The target is a bacterial HigB family toxin from a type II toxin-antitoxin system.

Target sequence: MSLPVNNEWETSLKAWYKITKAAKWEHLLDLRQTFPSADSVGTCIVFNIHGNKCRLITRINFKWQLVYTLHVLDHAEYDNGRWKNDCDCD

Starting nanobody: QVQLQESGGGLVQAGGSLRLSCAASGHTSSAHARGWFRQAPGKEREFVGAIIWLAGITSYADSVKDRFTISRDNAKNTVYLEMNNLKPEDTAVYYCAAGNMVIRGGKLFIPPHYWGQGTQVTVSS

Here is the predicted structure of the unmutated complex.
């Protein structure tokens, strides 16, 4: 599936980036104060962007303050679960 | 796999302008950041600027800030580097790159997974 060609998610992704860029989270609990719906799945942290219409799959190293984006998924791609292959979920 | 093809390089006089293009093809959904790097003869490849594809957020190296602009055309899956007020020190091979984005210390980085073949930009005095 190709990424959307319209700007539907742009405003929400910009907001996520602005907040995340400024954040200094020490662990998942800190992060969940900022993004209460964020969840950990294996080695990944999942953000809900633009309601449930976009899921942003990340890996975060709290020690080095690194945020890696792995996938930007629509609802159907998220539900099929193939992204979990990158998250060490077994 | 993502394939990247640069175009638009050439010879330009100092103070001039040039626009580079980078068209992407293949499975681009996992390479949601695009960027430009450059390499002058005898020097290390250096970061020029980047764009987060879906968010439209740009970041630039200090040396090109206010002179270079990155934009995108979603329909053509193409990123552009518009270079203004060019200086002889901008002479380099310019590479398009694609990958995931990394946020570190409040700054945006692209650890490049894919590279184009490069396009030469030469700025004469």
């Amino acid at each position: 599936m190709s990424l959307p060609v319209n700007n539907e998610w742009e405003t929400s992704l910009k907001a996520w980036y602005k907040i995340t860029k400024a954040a200094k989270w020490e662990h998942l609990l800190d992060l969940r104060q900022t993004f209460p719906s964020a969840d950990s799945v294996g080695t990944c942290i999942v953000f809900n962007i633009h309601g449930n219409k976009c899921r942003l799959i990340t890996r975060i190293n709290f020690k080095w303050q690194l945020v890696y984006t792995l996938h930007v998924l629509d609802h159907a791609e998220y539900d099929n679960g193939r992204w979990k292959n990158d998250c060490d979920c077994d | 796999q993502v394939q990247l093809q640069e175009s638009g390089g050439g010879l330009v006089q100092a103070g001039g302008s040039l626009r580079l293009s980078c068209a992407a093809s293949g499975h681009t959904s996992s390479a949601h950041a695009r960027g430009w790097f450059r390499q002058a003869p005898g020097k290390e490849r250096e970061f020029v600027g980047a764009i987060i594809w879906l968010a439209g957020i740009t970041s630039y190296a200090d040396s090109v800030k206010d002179r270079f602009t990155i934009s995108r055309d979603n329909a053509k899956n193409t990123v552009y580097l518009e270079m203004n007020n060019l200086k002889p020190e901008d002479t380099a091979v310019y590479y398009c790159a694609a990958g995931n984005m990394v946020i570190r210390g409040g700054k945006l980085f692209i650890p490049p997974h894919y590279w184009g073949q490069g396009t030469q930009v030469t700025v004469s005095s």

All structures and binding outcomes described here are computed predictions, not measurements.

The first mutant changes N to R at position 100 and R to L at position 104, both in the binder's CDR3 (numbering is sequential along each chain). Once these changes are made, the binder is predicted to grip the target more tightly than the starting design does. N100 only brushes target T69 and L70, whereas the longer arginine lies against Y68, T69 and L70 and hydrogen bonds to the L70 backbone. Position 104 still rests on target L66, now leucine against leucine. Either change could supply the gain, and the pair becomes the working design.

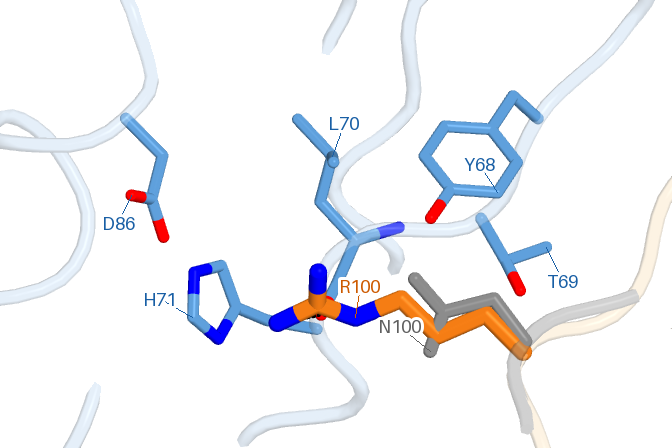
N to R at position 100 beside target Y68, T69 and L70, with the old side chain gray, the new one orange and target residues blue. In every panel, a dashed line is a polar contact in that particular model; a bond that most other predictions lack is treated as absent in the text.

Changing L to V at position 54 in CDR2 and R to E at position 100 is predicted to leave the binder far less able to bind the target. No reliable bound structure emerges. Valine may be too short for the target patch that L54 covers (L3, P4, L13 and V72), and glutamate reverses the charge at 100, but the two effects cannot be separated.

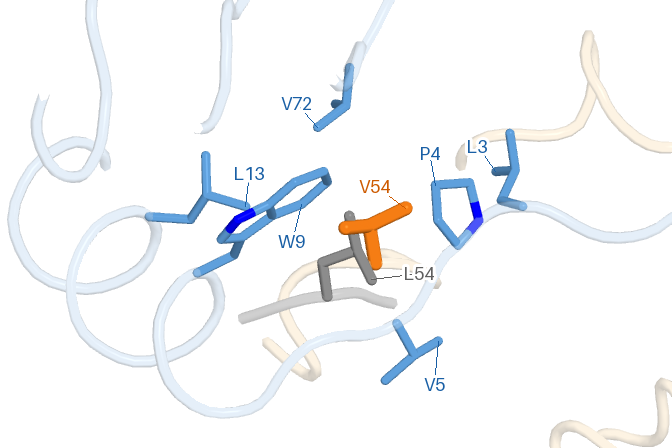
L to V at position 54, with target L3, P4, L13 and V72.

The mutant with T to S at position 28 in CDR1 and I to T at position 103 in CDR3, set against the working design, is a much weaker predicted binder. Position 28 gives up only a faint touch on target M1 and L3. T103 keeps the backbone hydrogen bond to target V67 but loses isoleucine's packing against W16, Y17 and T20 on the target helix. That lost hydrophobic contact is the likelier cause.

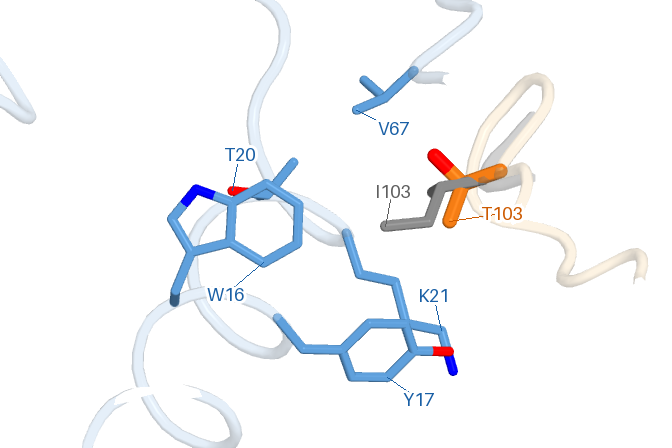
I to T at position 103, with target W16, Y17, T20 and V67.

If you change H to S at position 32 in CDR1 and M to F at position 101 in CDR3, predicted binding stays roughly put. Serine loses histidine's hydrogen bond to target T69 and its packing along T69 to V72. Phenylalanine keeps methionine's contacts with target W16 and T69 but not Y17, and binder V102 gains contact with target L66. Neither change is carried forward.

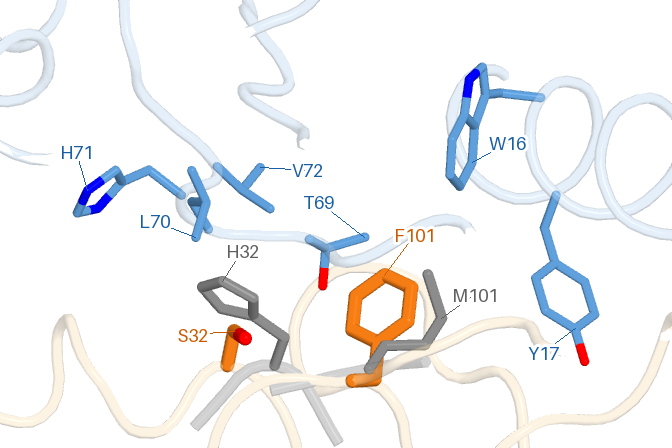
M to F at position 101 and H to S at position 32, with target W16, Y17 and T69 to V72.

I'd call H to S at position 32, made alone, a predicted loser for binding. The small serine merely grazes target T69 and V72, where the histidine ring both covers the strand and hydrogen bonds to it. Since the same change is tolerated alongside F101, the phenylalanine seems to offset the loss.

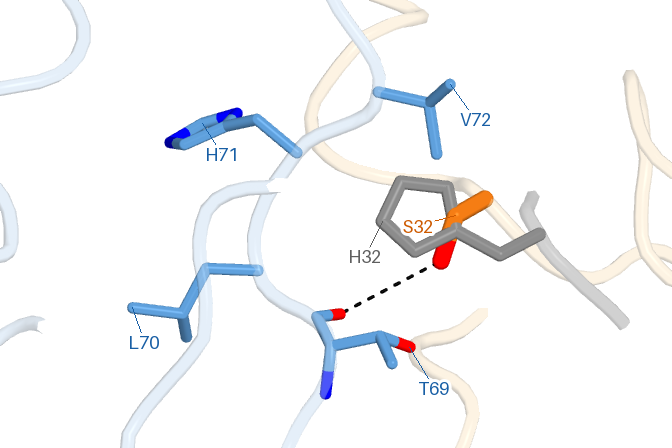
H to S at position 32, with target T69, L70, H71 and V72.

Once M to F at position 101 is made alone, the binder is expected to grip about as tightly as the working design does. The ring sits against target W16 and T69, and the backbone hydrogen bonding to T69 survives. Binder V102 picks up target L66, while binder H32 loses its hold on T69, which may be why histidine matters less when F101 is present. The working design keeps M101.

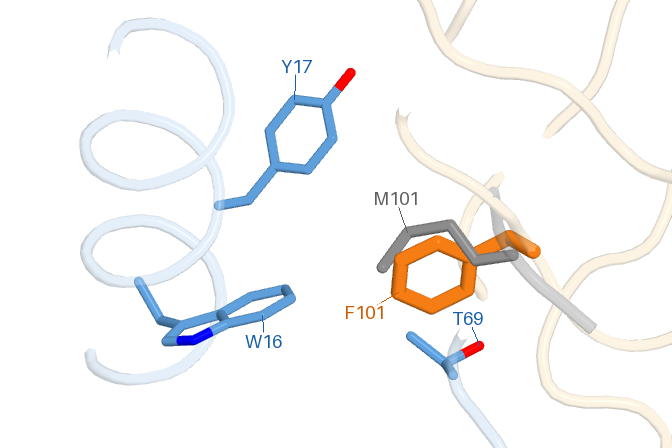
M to F at position 101, with target W16, Y17 and T69.

Changing S to N at position 29 in CDR1 is predicted to leave the binder less able to bind. Serine has only a glancing contact with target M1, and asparagine forms a hydrogen bond to target E77. The contacts do not explain the drop, but they show that a new hydrogen bond need not be a net gain.

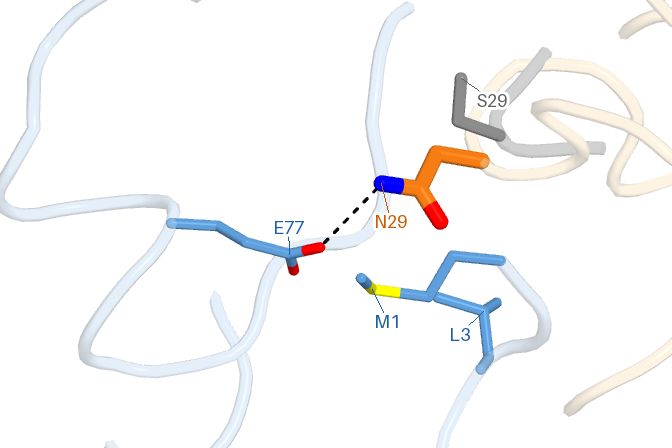
S to N at position 29, with target M1, L3 and E77.

The mutant with H to V at position 32, set against the working design, is a weaker binder in the model. Valine still meets target V72 but gives up T69, L70 and H71, including the T69 hydrogen bond. With serine also falling short, this site appears to suit histidine's combination of reach and polarity, at least alongside M101.

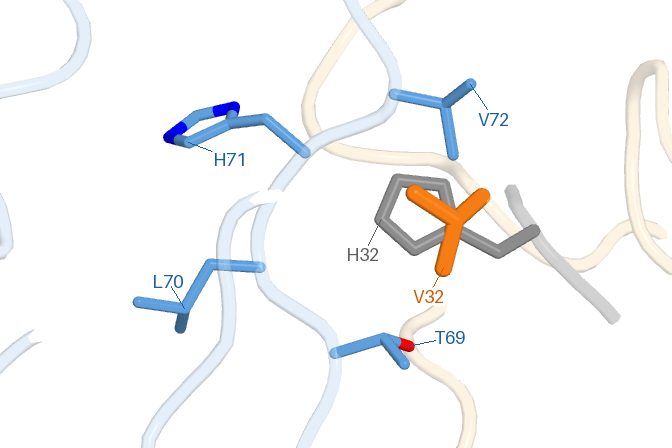
H to V at position 32, with target T69, L70, H71 and V72.

If you change I to N at position 52 and L to Y at position 54, both in CDR2, predicted binding falls sharply. The binder cannot be placed on the target with confidence. In the working design I52 leans on target Y17, a contact that polar asparagine may serve poorly, and tyrosine may be too bulky for the patch around target L3 and L13. Either could be responsible.

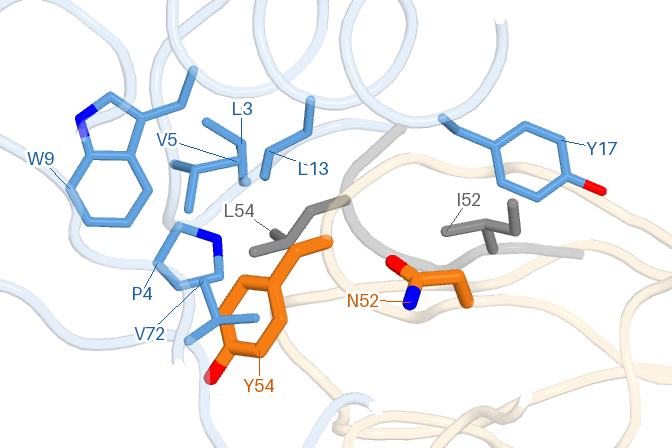
L to Y at position 54 and I to N at position 52, with target L3, P4, L13, Y17 and V72.

I'd call L to N at position 104 a heavy loser for predicted binding. Asparagine still touches target L66, while binder R100 leaves target Y68 and forms a salt bridge with target D86. A short polar amide is probably a poorer partner for L66 than leucine or the long carbon stem of the original arginine, and the shift at R100 may add to the cost.

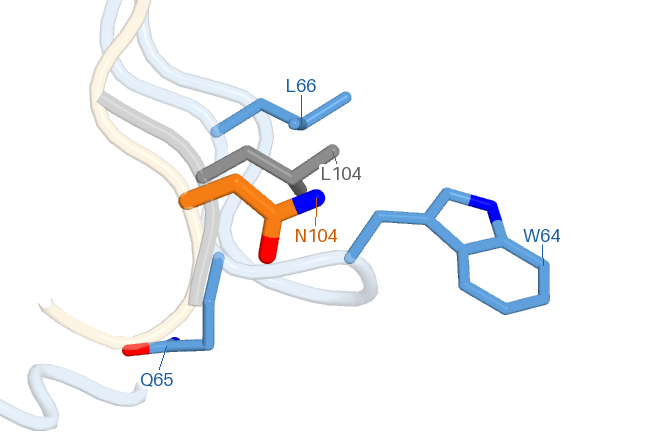
L to N at position 104, with target W64, Q65 and L66.

Once L to S at position 54 and R to G at position 100 are made, the binder is expected to grip more loosely than the working design does. Serine only skims the hydrophobic patch that leucine covers. Glycine has no side chain to lay along target Y68 to L70, and the hydrogen bond to the L70 backbone goes. Binder V102 gains contact with target L66, apparently too little to compensate.

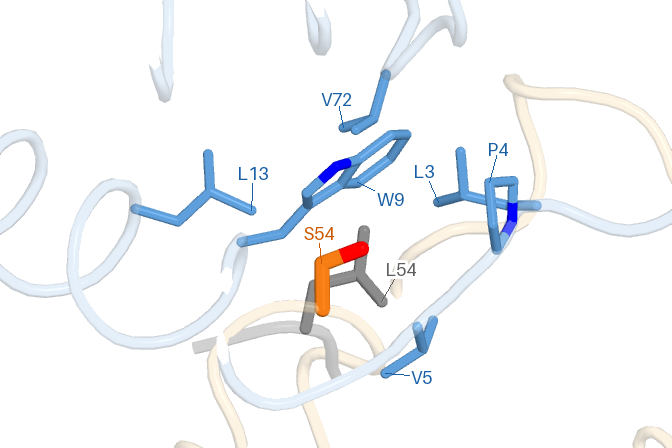
L to S at position 54, with target L3, V5, W9, L13 and V72.

Changing M to Q at position 101 and G to L at position 105, both in CDR3, is predicted to leave the binder far less able to bind. There is no dependable complex to inspect. Glutamine would put a polar group against target W16 and Y17. G105 hardly touches target Q65, but the loop may need glycine's small size or flexibility there. Neither explanation is tested alone.

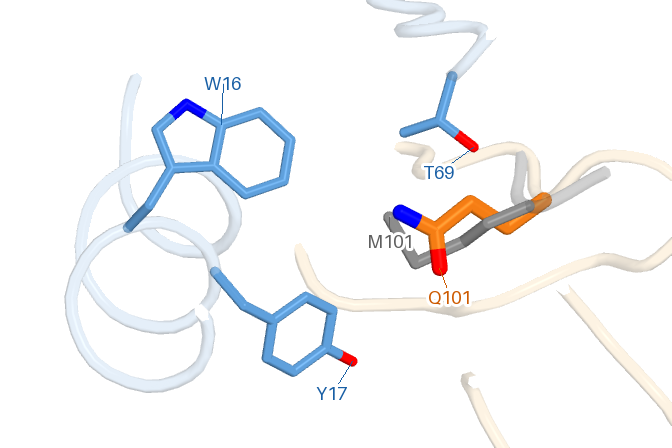
M to Q at position 101, with target W16, Y17 and T69.

The mutant with R to E at position 100 and M to L at position 101, set against the working design, is a far weaker predicted binder. It too lacks a credible bound structure. Both mutants containing E100 fare this way, which casts suspicion on an acid near target D86 in place of arginine's contacts with Y68 to L70. Branched leucine could also fit poorly against target W16.

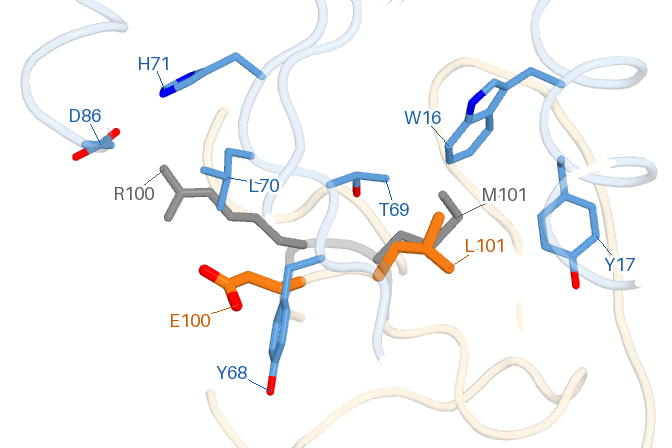
M to L at position 101 and R to E at position 100, with target W16, Y17, Y68 to L70 and D86.

If you change G to D at position 56 in CDR2 and G to S at position 106 in CDR3, predicted binding goes down. G56 has no lasting contact, but aspartate brings a negative charge close to target E10. Position 106 grazes target K21 either way, and binder R100 gains a salt bridge to target D86. Repulsion from E10 is a plausible cause, though losing either glycine could also strain its loop.

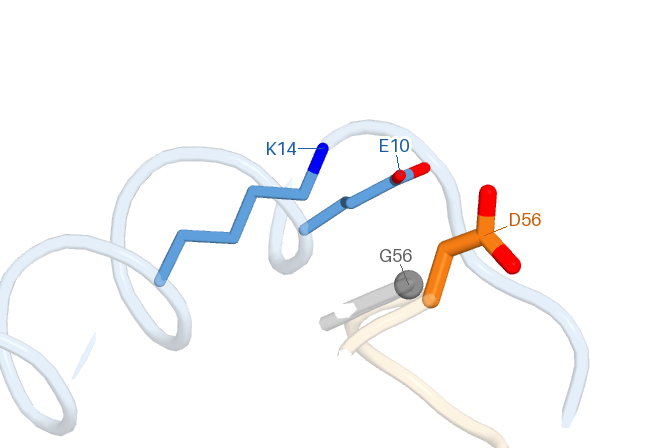
G to D at position 56, with target E10 and K14.

I'd call A to V at position 31 in CDR1, together with M to F at position 101, a predicted winner for binding. F101 again lies against target W16 and T69, binder V102 gains target L66, and binder H32 lets go of T69. Because F101 alone is neutral, the gain points to V31, by itself or in combination. The contacts do not explain it: A31 brushes target L3, and valine makes no consistent contact. Both changes enter the working design.

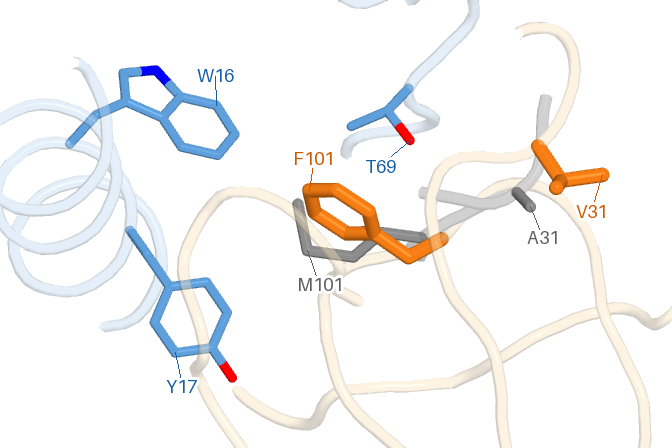
M to F at position 101 and A to V at position 31, with target W16, Y17 and T69.

Once A to Q at position 55 in CDR2 and R to M at position 100 are made, the binder is predicted to grip far more loosely than the working design does. No trustworthy complex results. A55 sits just against target E10, L13 and K14, where glutamine may not fit. Methionine is long, but its side chain cannot donate a hydrogen bond to the target L70 backbone. Either or both may be at fault.

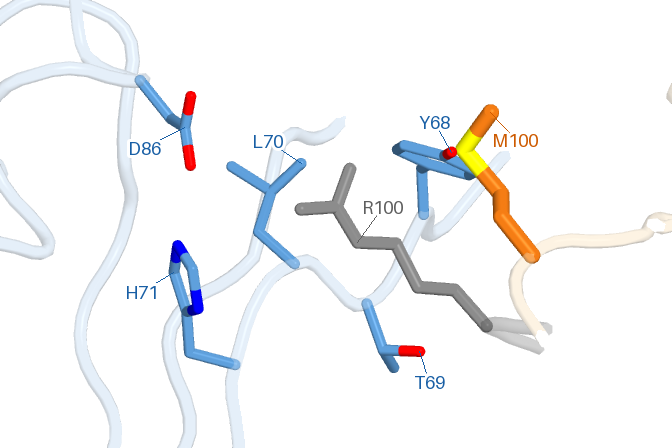
R to M at position 100, laid onto the working design's pose, with target Y68, T69, L70 and D86.

Changing P to D at position 111 in CDR3 is predicted to leave the binder better able to bind. Proline scarcely reaches target Y68, whereas aspartate rests against it and forms a hydrogen bond, a natural pairing for a carboxylate and a tyrosine. CDR1 also gains hydrogen bonds, from binder S29 to target H71 and the V72 backbone, and from binder H32 to the target T69 backbone. The benefit may therefore extend along the strand. D111 joins the working design.

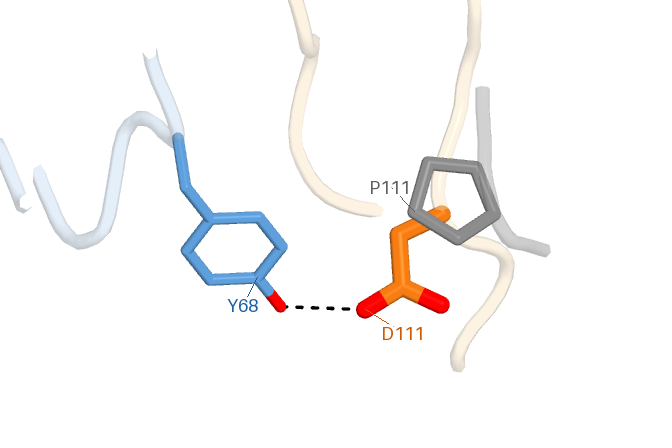
P to D at position 111, with target Y68.

The mutant with K to R at position 107 and H to D at position 113, both in CDR3, is a roughly equivalent predicted binder when set against the working design. Neither residue at 107 engages the target, and position 113 loses only a light touch on target Y68. Binder S29 drops its hydrogen bonds to target H71 and V72 at no clear cost, suggesting they are dispensable. These changes are not kept.

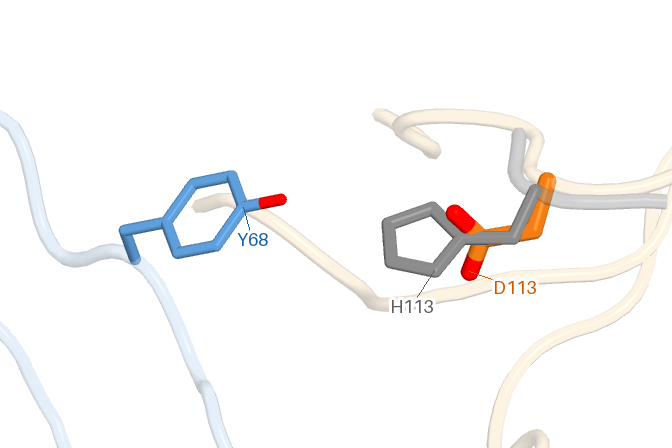
H to D at position 113, with target Y68.

If you change A to S at position 55, predicted binding stays about where it is. Serine is nearly as small as alanine and rests on target L13 in the same way. Binder L54 loses contact with target V5, and binder R100 loses a hydrogen bond to target Y68, with little net effect. The working design keeps alanine.

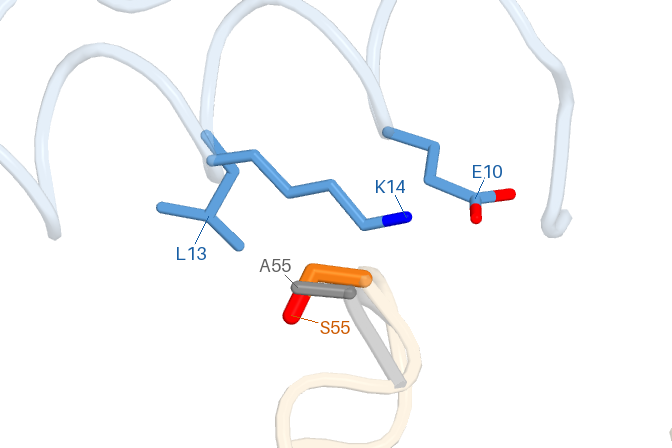
A to S at position 55, with target E10, L13 and K14.

The best design overall carries A to V at position 31, N to R at position 100, M to F at position 101, R to L at position 104 and P to D at position 111. It is predicted to bind far better than the starting nanobody, and its interface is modelled with confidence.

Final sequence: QVQLQESGGGLVQAGGSLRLSCAASGHTSSVHARGWFRQAPGKEREFVGAIIWLAGITSYADSVKDRFTISRDNAKNTVYLEMNNLKPEDTAVYYCAAGRFVILGGKLFIDPHYWGQGTQVTVSS

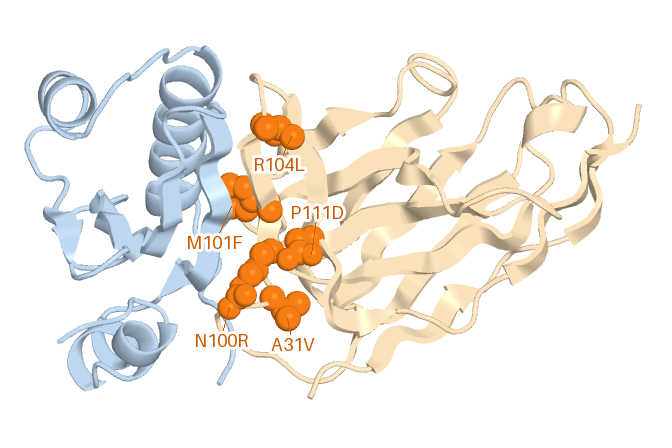
The whole final complex, with the target pale blue, the binder pale orange and the side chains that differ from the start as orange spheres.

The predictions favor a binder whose CDR3 backbone pairs with the target strand at Q65, V67 and T69, with hydrophobic side chains on both sides. That means phenylalanine or methionine at 101 and isoleucine at 103 facing the helix around target W16, and valine at 102 and leucine at 104 over target L66. Arginine at 100 and aspartate at 111 add packing and hydrogen bonds around target Y68.

In CDR1, they favor histidine at 32 along the target strand, and valine at 31 when paired with F101. In CDR2, they favor keeping isoleucine at 52 against target Y17, leucine at 54 against target L3, V5 and W9, and a small residue at 55 beside target L13.

The clearest things to avoid are asparagine at 104 or 29, and serine or valine at 32 alongside M101. Paired changes also argue, less directly, against polar residues at 52, 101 or 103, resizing L54, replacing R100, adding bulk at 55 or 105, and placing an acid near target E10. A salt bridge from binder R100 to target D86 is a poor guide, since it is gained only in mutants with weaker predicted binding.